# Design review: a minibinder against a Xanthomonadaceae helix-turn-helix regulator

The target is a helix-turn-helix transcriptional regulator from Xanthomonadaceae.

Target sequence: MPEKLPIQVVLAARMKAARKALGLSQAGVGVSMGFPEDTSSARVNRWELGINKTSLEHAEQLAEVLDIPFPALVSRDDRLAAVITGFTMLSKARQEEVWELIERSLGAERAEEVHERLGKATPKAKRKKDSAKNRL

Starting binder: GREEIRRRIRELKRIAAELKEEIIREFGLSEEAIENPGARSEARKAYKKARGEDPDEEYGENVENPNPWDKAFILYSSIDDKIFELEQALKQ

In silico complex, binder last:
């Protein structure tokens, strides 16, 4: 047996649990994502069975409809999924306290390594200006 | 009314139970493989391999011609979801 479930199976299990917690049918989820009513249940059904792959774009839409963070939807570890979800529900101040705990626990060097490995998202406005200039 | 919904749920549960037994018999599965996503995934790979299909290949987002295994599970799961939908209606 494989050591890890396929990622689509993980996504399928989490989306099904989140959907049922909200009391939504498969059709209800698909309609909320903007799919036609007559194909909504079939599409969600096949994702939950792990038969069809869910694109990244659709997985983000699923996360929005199910009101859970996209990273939690694809986390294999139940504890990590809960940490991610709970973190996004905290105020900015509380989020800083959580990061400070992590930073203290890791130490300064390892905390800096986390930032270096992840980098920063580039603001779209700055990218747009830079790209236009470079393209001229 | 509510009694009509309860009757519909009973009928769908009967149909689902019959289909579940048919899937178990047809594909040689354990009951666990019906409900457990991991066990189902492994059993599906074995089925595809036995048919000469690539066991690791998955359909794209819009499957057009599902194999007999997938057709059966799609039907079973759709009935299960309808039962869930009706059960939610009873809680209203």

All structures and effects on binding described here are computed predictions, not measurements.

## Round 1: F73W and S77K

The F73W/S77K variant is dropped, as it is predicted to bind far worse than the starting design. Originally, both helix 4 residues rest against target Leu49, and Ser77 hydrogen-bonds to target Asn45. The variant cannot be placed reliably, so crowding by the larger side chains is only a plausible explanation.

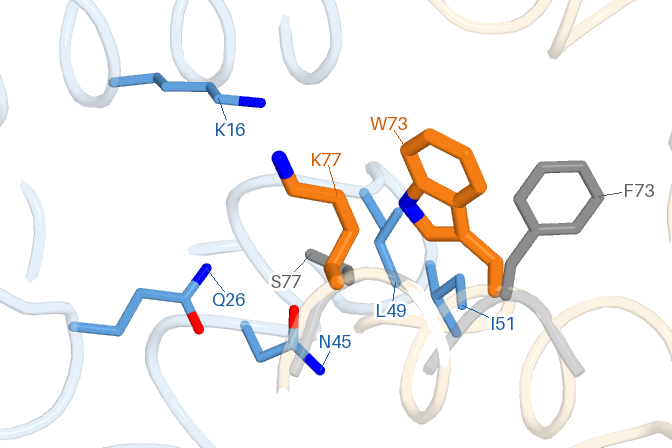
F73W and S77K laid onto the earlier pose, with old side chains gray, new ones orange, and target Lys16, Gln26, Asn45, Leu49 and Ile51 blue. Throughout, dashed lines are the polar contacts of just the one model drawn; the text follows the consensus of the predictions, so the two can differ.

## Round 2: I74V and E85Q

The predicted effect of I74V and E85Q is neutral, so the starting sequence remains the working design. The shorter Val74 keeps a backbone hydrogen bond to target Asn45 and contact with Leu49, but loses target Arg46 and Ile51. New hydrogen bonds from the binder's loop to target Asn52 may compensate. Gln85 meets target Ser25 as glutamate does, suggesting that the charge is dispensable.

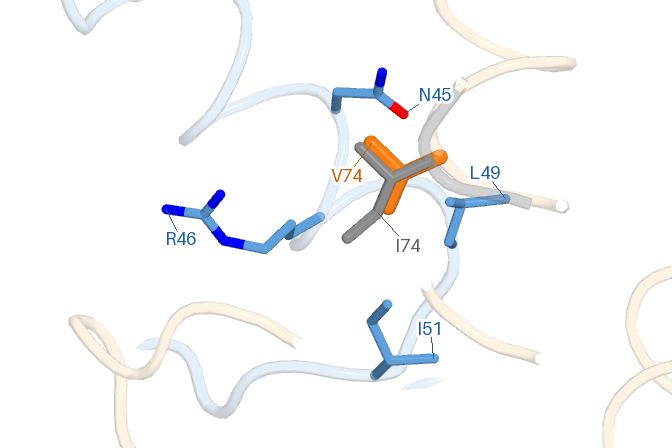
I74V beside target Asn45, Arg46, Leu49 and Ile51.

## Round 3: E61F and D70E

The binder receives E61F and D70E. Predicted binding is about the same, and neither is kept. Phe61 gives up a salt bridge to target Arg43 and a hydrogen bond to His58, lying against target Lys53 and Ser55 instead. That packing and a new backbone hydrogen bond from binder Gly60 to target Lys53 may offset the loss. Glu70 preserves both the negative charge and the contact with target Ile51.

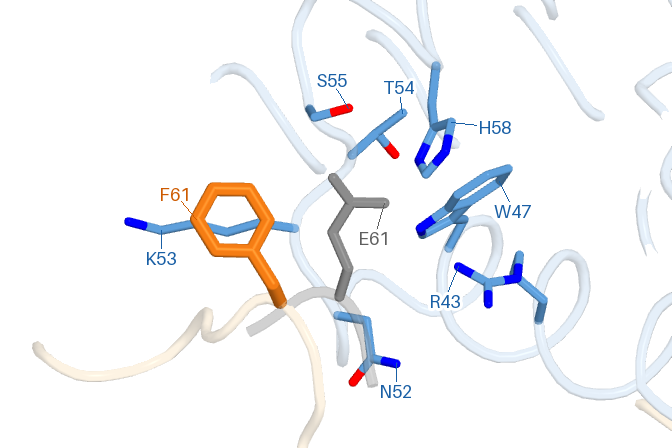
E61F among target Arg43, Asn52, Lys53, Ser55 and His58.

## Round 4: Y59L and S78D

The Y59L/S78D variant is set aside, with weaker predicted binding. Leu59 still touches target Ile51, but lacks the backbone hydrogen bonds that Tyr59 makes with target Ile51 and Lys53. On helix 4, Asp78 turns a marginal contact with target Asn45 into a hydrogen bond, perhaps too little to repay a less firmly anchored loop.

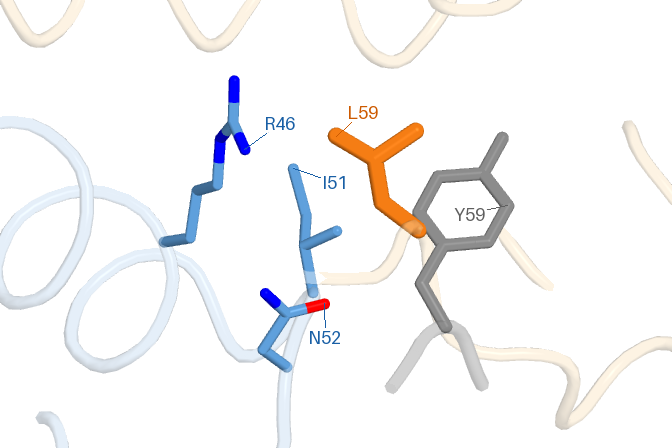
Y59L near target Arg46, Ile51 and Asn52, with the old binder laid onto the new pose.

## Round 5: P37N and D81L

Against the working design, P37N and D81L bring a large predicted reduction in binding and are discarded. Pro37 on helix 3 only grazes target Val9, whereas Asp81 on helix 4 forms a salt bridge with target Arg19 and a hydrogen bond to the Gln26 backbone. Leucine's side chain can make neither, so D81L is the likelier cause, although there is no dependable model of this complex.

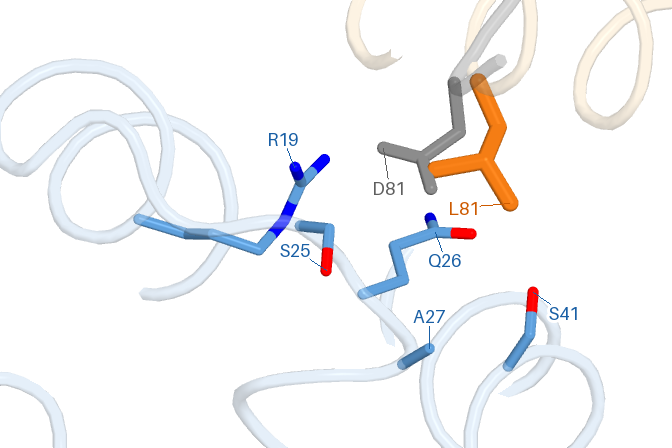
D81L beside target Arg19, Ser25, Gln26 and Ala27.

## Round 6: D70W and Q88E

Helix 4 takes D70W and Q88E. The computed outcome is a steep decline, and both are dropped. The new residues still meet target Ile51 and Gly23, respectively. However, binder Arg44 leaves target Ile51, and binder Glu61 loses its salt bridge to target Arg43. The bulky indole may disturb its neighbours, though the new charge at 88 could also contribute.

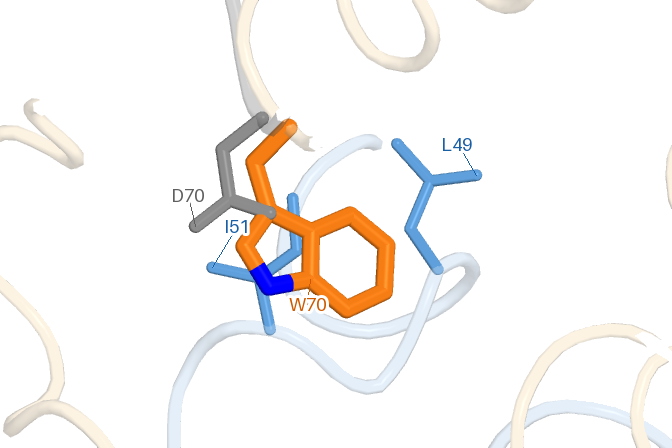
D70W with target Leu49 and Ile51.

## Round 7: P37V and F73M

The P37V/F73M variant is predicted to bind better and becomes the working design. Where proline only skims target Val9, Val37 sits against both Val9 and Leu49 of the target. Flexible Met73 retains phenylalanine's contact with that same leucine. Fuller coverage of this hydrophobic patch probably helps, but neither substitution is tested alone.

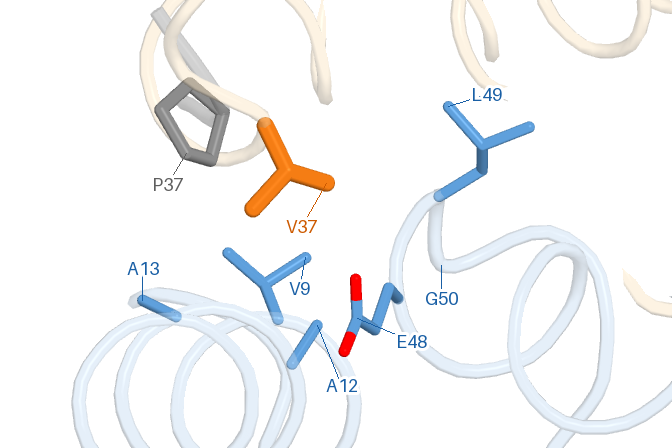
P37V facing target Val9, Ala12, Ala13 and Leu49.

## Round 8: S41N and P66Y

The modelled effect of S41N and P66Y is neutral, leaving the working design as it is. On helix 3, Asn41 lies against target Leu5, Pro6 and Val9, a surface serine scarcely reaches. In the loop, Tyr66 meets target Arg46 and Ile51, where proline has no lasting contact. Meanwhile, binder Tyr59 and Glu61 lose backbone hydrogen bonds to target Asn52 and Arg46, possibly cancelling the gains.

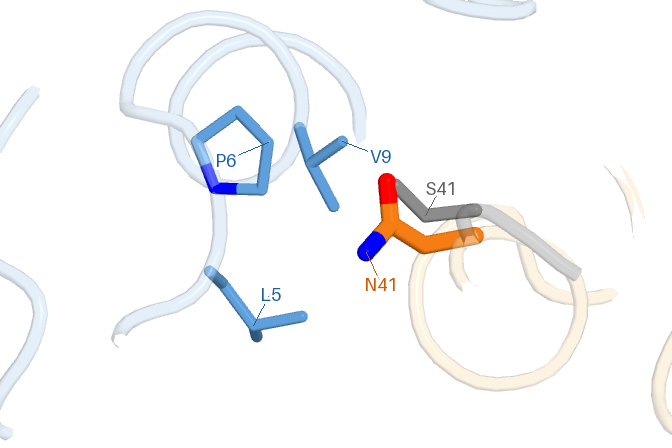
S41N beside target Leu5, Pro6 and Val9.

## Round 9: E57L and F84W

E57L and F84W are introduced. Predicted binding falls sharply, so neither stays. Leu57 brushes target Lys53 from a previously unengaged loop position, and Trp84 covers target Lys20, Gly23 and Leu24 just as phenylalanine does. Binder Glu58 and Tyr59 lose some interactions around target Asn52 and Lys53 while other loop bonds form. These exchanges do not clearly explain so large a loss.

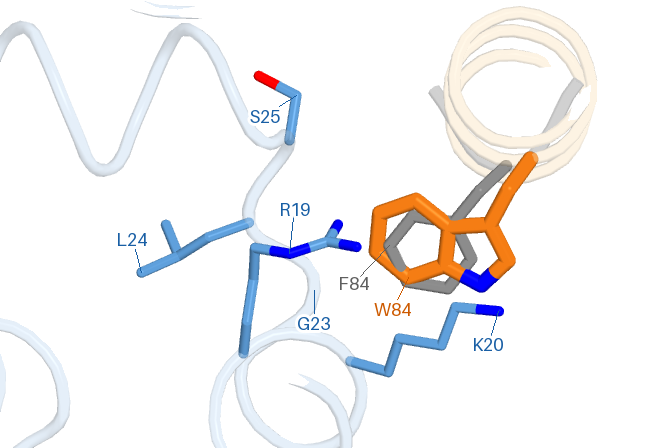
F84W against target Lys20, Gly23 and Leu24.

## Round 10: R40Q and D81P

The R40Q/D81P variant is rejected, as it is expected to bind worse. Binder position 40 stays at the fringe of target Leu49. Pro81 touches target Gln26 but forfeits the hydrogen bond to its backbone and the salt bridge to target Arg19, and the binder shifts position. As in round 5, losing aspartate's polar interactions is a likely cost, and proline may also distort helix 4.

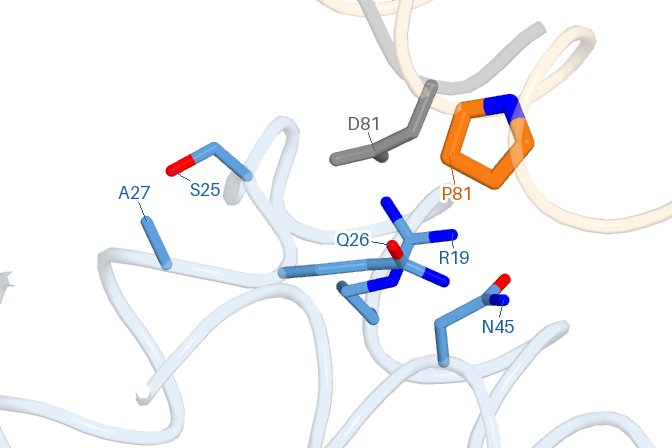
D81P near target Arg19, Ser25, Gln26 and Asn45.

## Round 11: V37W and E85S

The predicted effect of V37W and E85S is a reduction in binding, and the working design stands. Trp37 trades valine's target partners, Val9 and Leu49, for Ala12, Ala13, Lys16 and Glu48, while the short Ser85 nearly loses target Ser25. Either loss of packing could outweigh a new salt bridge between binder Asp80 and target Lys16.

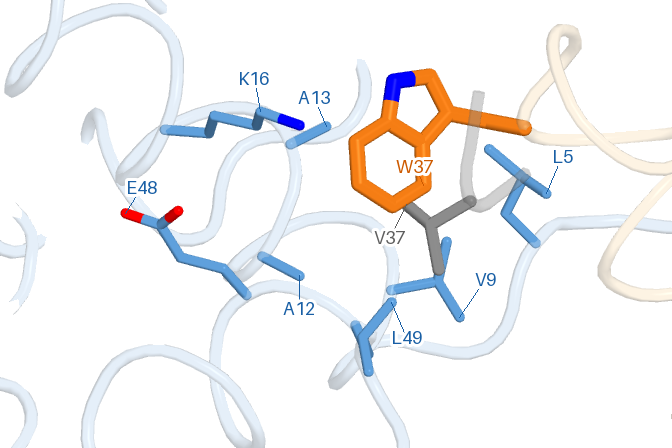
V37W among target Val9, Ala12, Ala13, Lys16, Glu48 and Leu49.

## Round 12: R40K and D80Q

The binder takes R40K and D80Q. The outcome is a large predicted decline, and both are discarded. Lys40, like arginine, hardly reaches target Leu49, and Gln80 loses aspartate's faint contact with target Lys16. Weaker attraction to that lysine may matter, as may rearranged hydrogen bonds in the binder's loop, but the local contacts explain little.

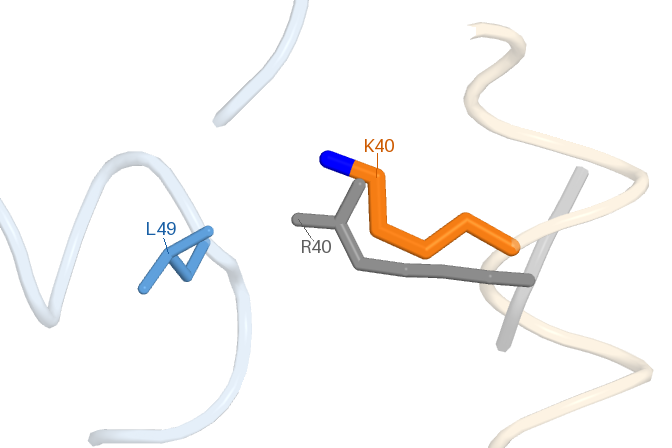
R40K next to target Leu49.

## Round 13: E61Y and Q88G

The E61Y/Q88G variant is dropped, with far weaker predicted binding. Tyr61 exchanges the salt bridge to target Arg43 for packing against target Arg46 and Ile51, and binder Arg44 loses that isoleucine. Gly88 no longer reaches target Gly23 and may loosen the end of helix 4. Since round 3 tolerates phenylalanine at 61, the missing salt bridge is unlikely to be the whole cause.

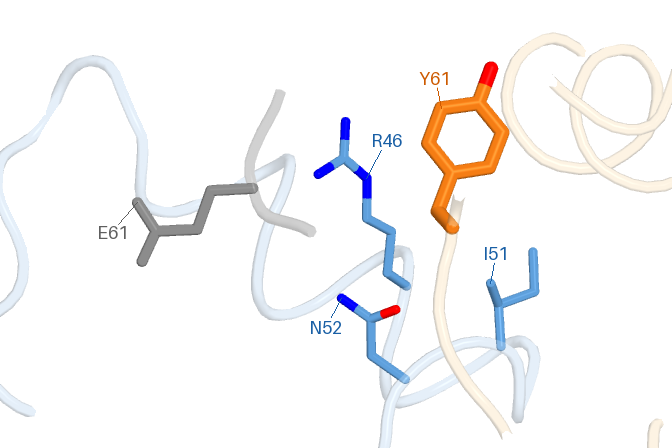
E61Y near target Arg46, Ile51 and Asn52, with the old binder laid onto the new pose.

## Round 14: P66Y and W69L

Judged against the working design, P66Y and W69L improve predicted binding, and both are carried forward. Unlike proline, Tyr66 rests on target Arg46 and Ile51, and here it also hydrogen-bonds to target Arg46 and Asn52. Neither tryptophan nor leucine at binder position 69 engages the target steadily. Because P66Y is neutral alongside S41N, Leu69 may help indirectly, or Asn41 may mask a benefit in round 8.

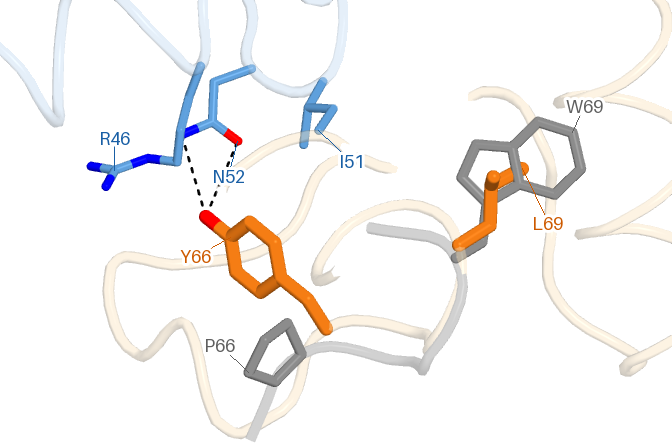
P66Y and W69L with target Arg46, Ile51 and Asn52.

## Round 15: E35Q and V63L

E35Q is made in helix 2 and V63L in the loop. Computed binding is essentially unchanged, and neither is adopted. Before and after, these positions only skirt target Lys16 and Arg46, respectively, which may explain their tolerance of similar side chains. Binder Glu61 swaps a salt bridge with target Arg46 for a backbone hydrogen bond.

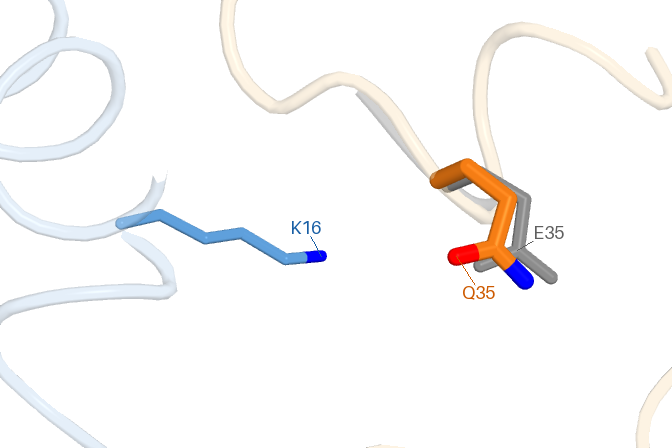
E35Q near target Lys16.

## Round 16: S41R and G60T

The S41R/G60T variant is predicted to bind worse and is left behind. Ser41 now sits against target Val9, whereas Arg41 meets target Pro6, and binder Val37 loses target Ala12. Position 60 makes no steady contact either way, but nearby binder Glu58 loses its hydrogen bond to the target's Lys53 backbone. Arginine's length or the loss of glycine's flexibility could be responsible.

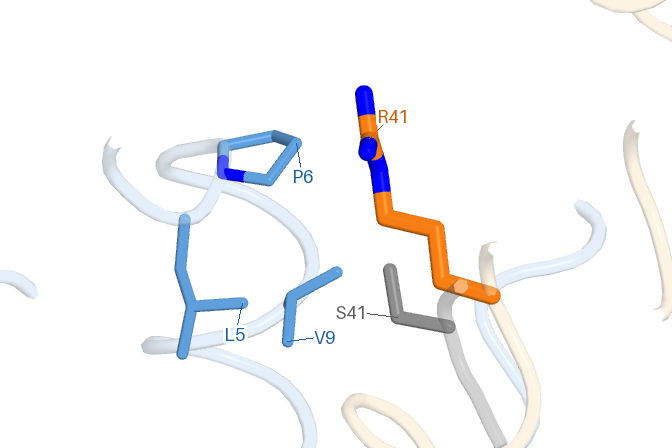
S41R beside target Leu5, Pro6 and Val9.

## Round 17: V63S and D70Q

The modelled effect of V63S and D70Q is a large reduction in binding, so neither is kept. Position 63 moves its glancing contact from target Arg46 to Asn52. Gln70 still meets target Ile51, but binder Arg44 loses that contact, and binder Arg40 loses its hydrogen bond to the target's Leu49 backbone. With glutamate tolerated in round 3 and tryptophan disfavoured in round 6, an acid at 70 may help position Arg44.

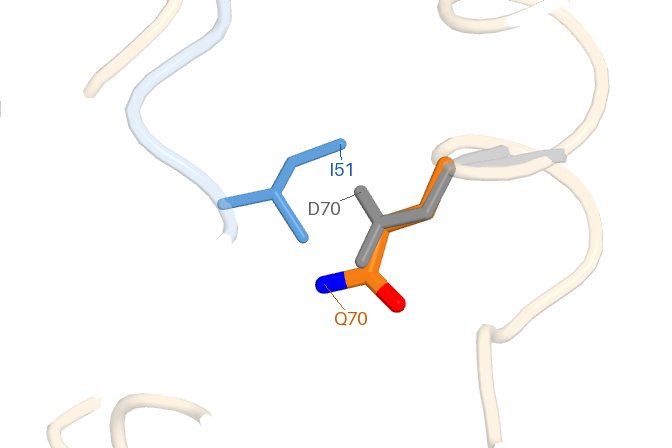
D70Q against target Ile51.

## Round 18: E58H and F84E

The binder receives E58H and F84E. Predicted binding declines steeply, and both are rejected. His58 touches target Asn52 and Lys53 but lacks glutamate's hydrogen bond to the Lys53 backbone. Glu84 gains a salt bridge with target Lys20 at the expense of phenylalanine's packing across target Lys20, Gly23 and Leu24. Binder Asp81 and Gln88 also lose packing, suggesting that an ion pair cannot seat helix 4 as the ring does.

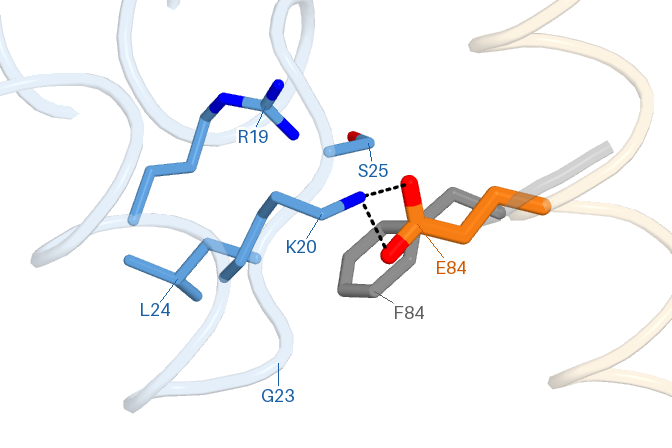
F84E facing target Lys20, Gly23 and Leu24.

## The resulting design

The best design comes from round 14. It carries P37V, P66Y, W69L and F73M, has a confidently modelled interface, and is predicted to bind far better than the start.

Final binder: GREEIRRRIRELKRIAAELKEEIIREFGLSEEAIENVGARSEARKAYKKARGEDPDEEYGENVENYNPLDKAMILYSSIDDKIFELEQALKQ

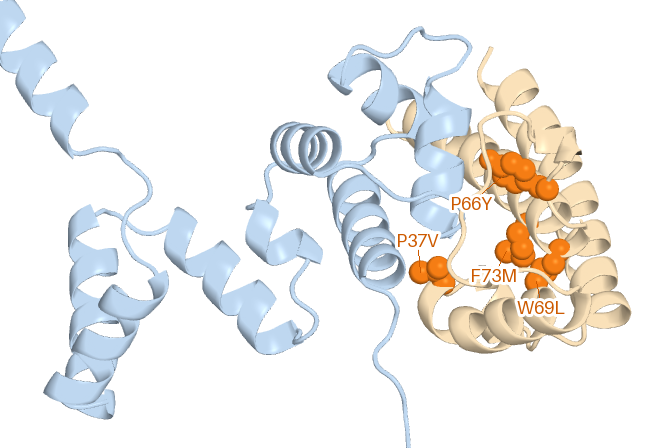
The whole final complex, with the target pale blue, the binder pale orange and the substituted side chains as orange spheres.

## What the predictions favor

Because the substitutions come in pairs, preferences at single positions are inferences. The predictions favor moderately sized hydrophobic side chains around target Val9, Leu49 and Ile51, supplied by binder Val37, Met73 and Ile74. Beside them, the binder's small Ser77 hydrogen-bonds to target Asn45. Further along helix 4, they favor Asp81 for target Arg19 and the Gln26 backbone, and Phe84 for the surface around target Gly23.

In the binder's loop, they favor Tyr66, accompanied by Leu69 on helix 4, for packing and hydrogen bonding around target Arg46 and Asn52, and Glu58 for the target's Lys53 backbone. Binder Glu61 pairs with target Arg43 and Arg46, though it appears replaceable in some settings. Binder Arg44 and an acid at 70 are favored beside target Ile51.

The predictions argue against tryptophan at binder positions 37, 70, 73 and 84, long basic side chains at 41 and 77, removing the acid at 70 or 81, and a charge at 84. Variants altered at 59, 80 or 88 also fare poorly. A new salt bridge is no assurance of better predicted binding when existing packing is lost along with it.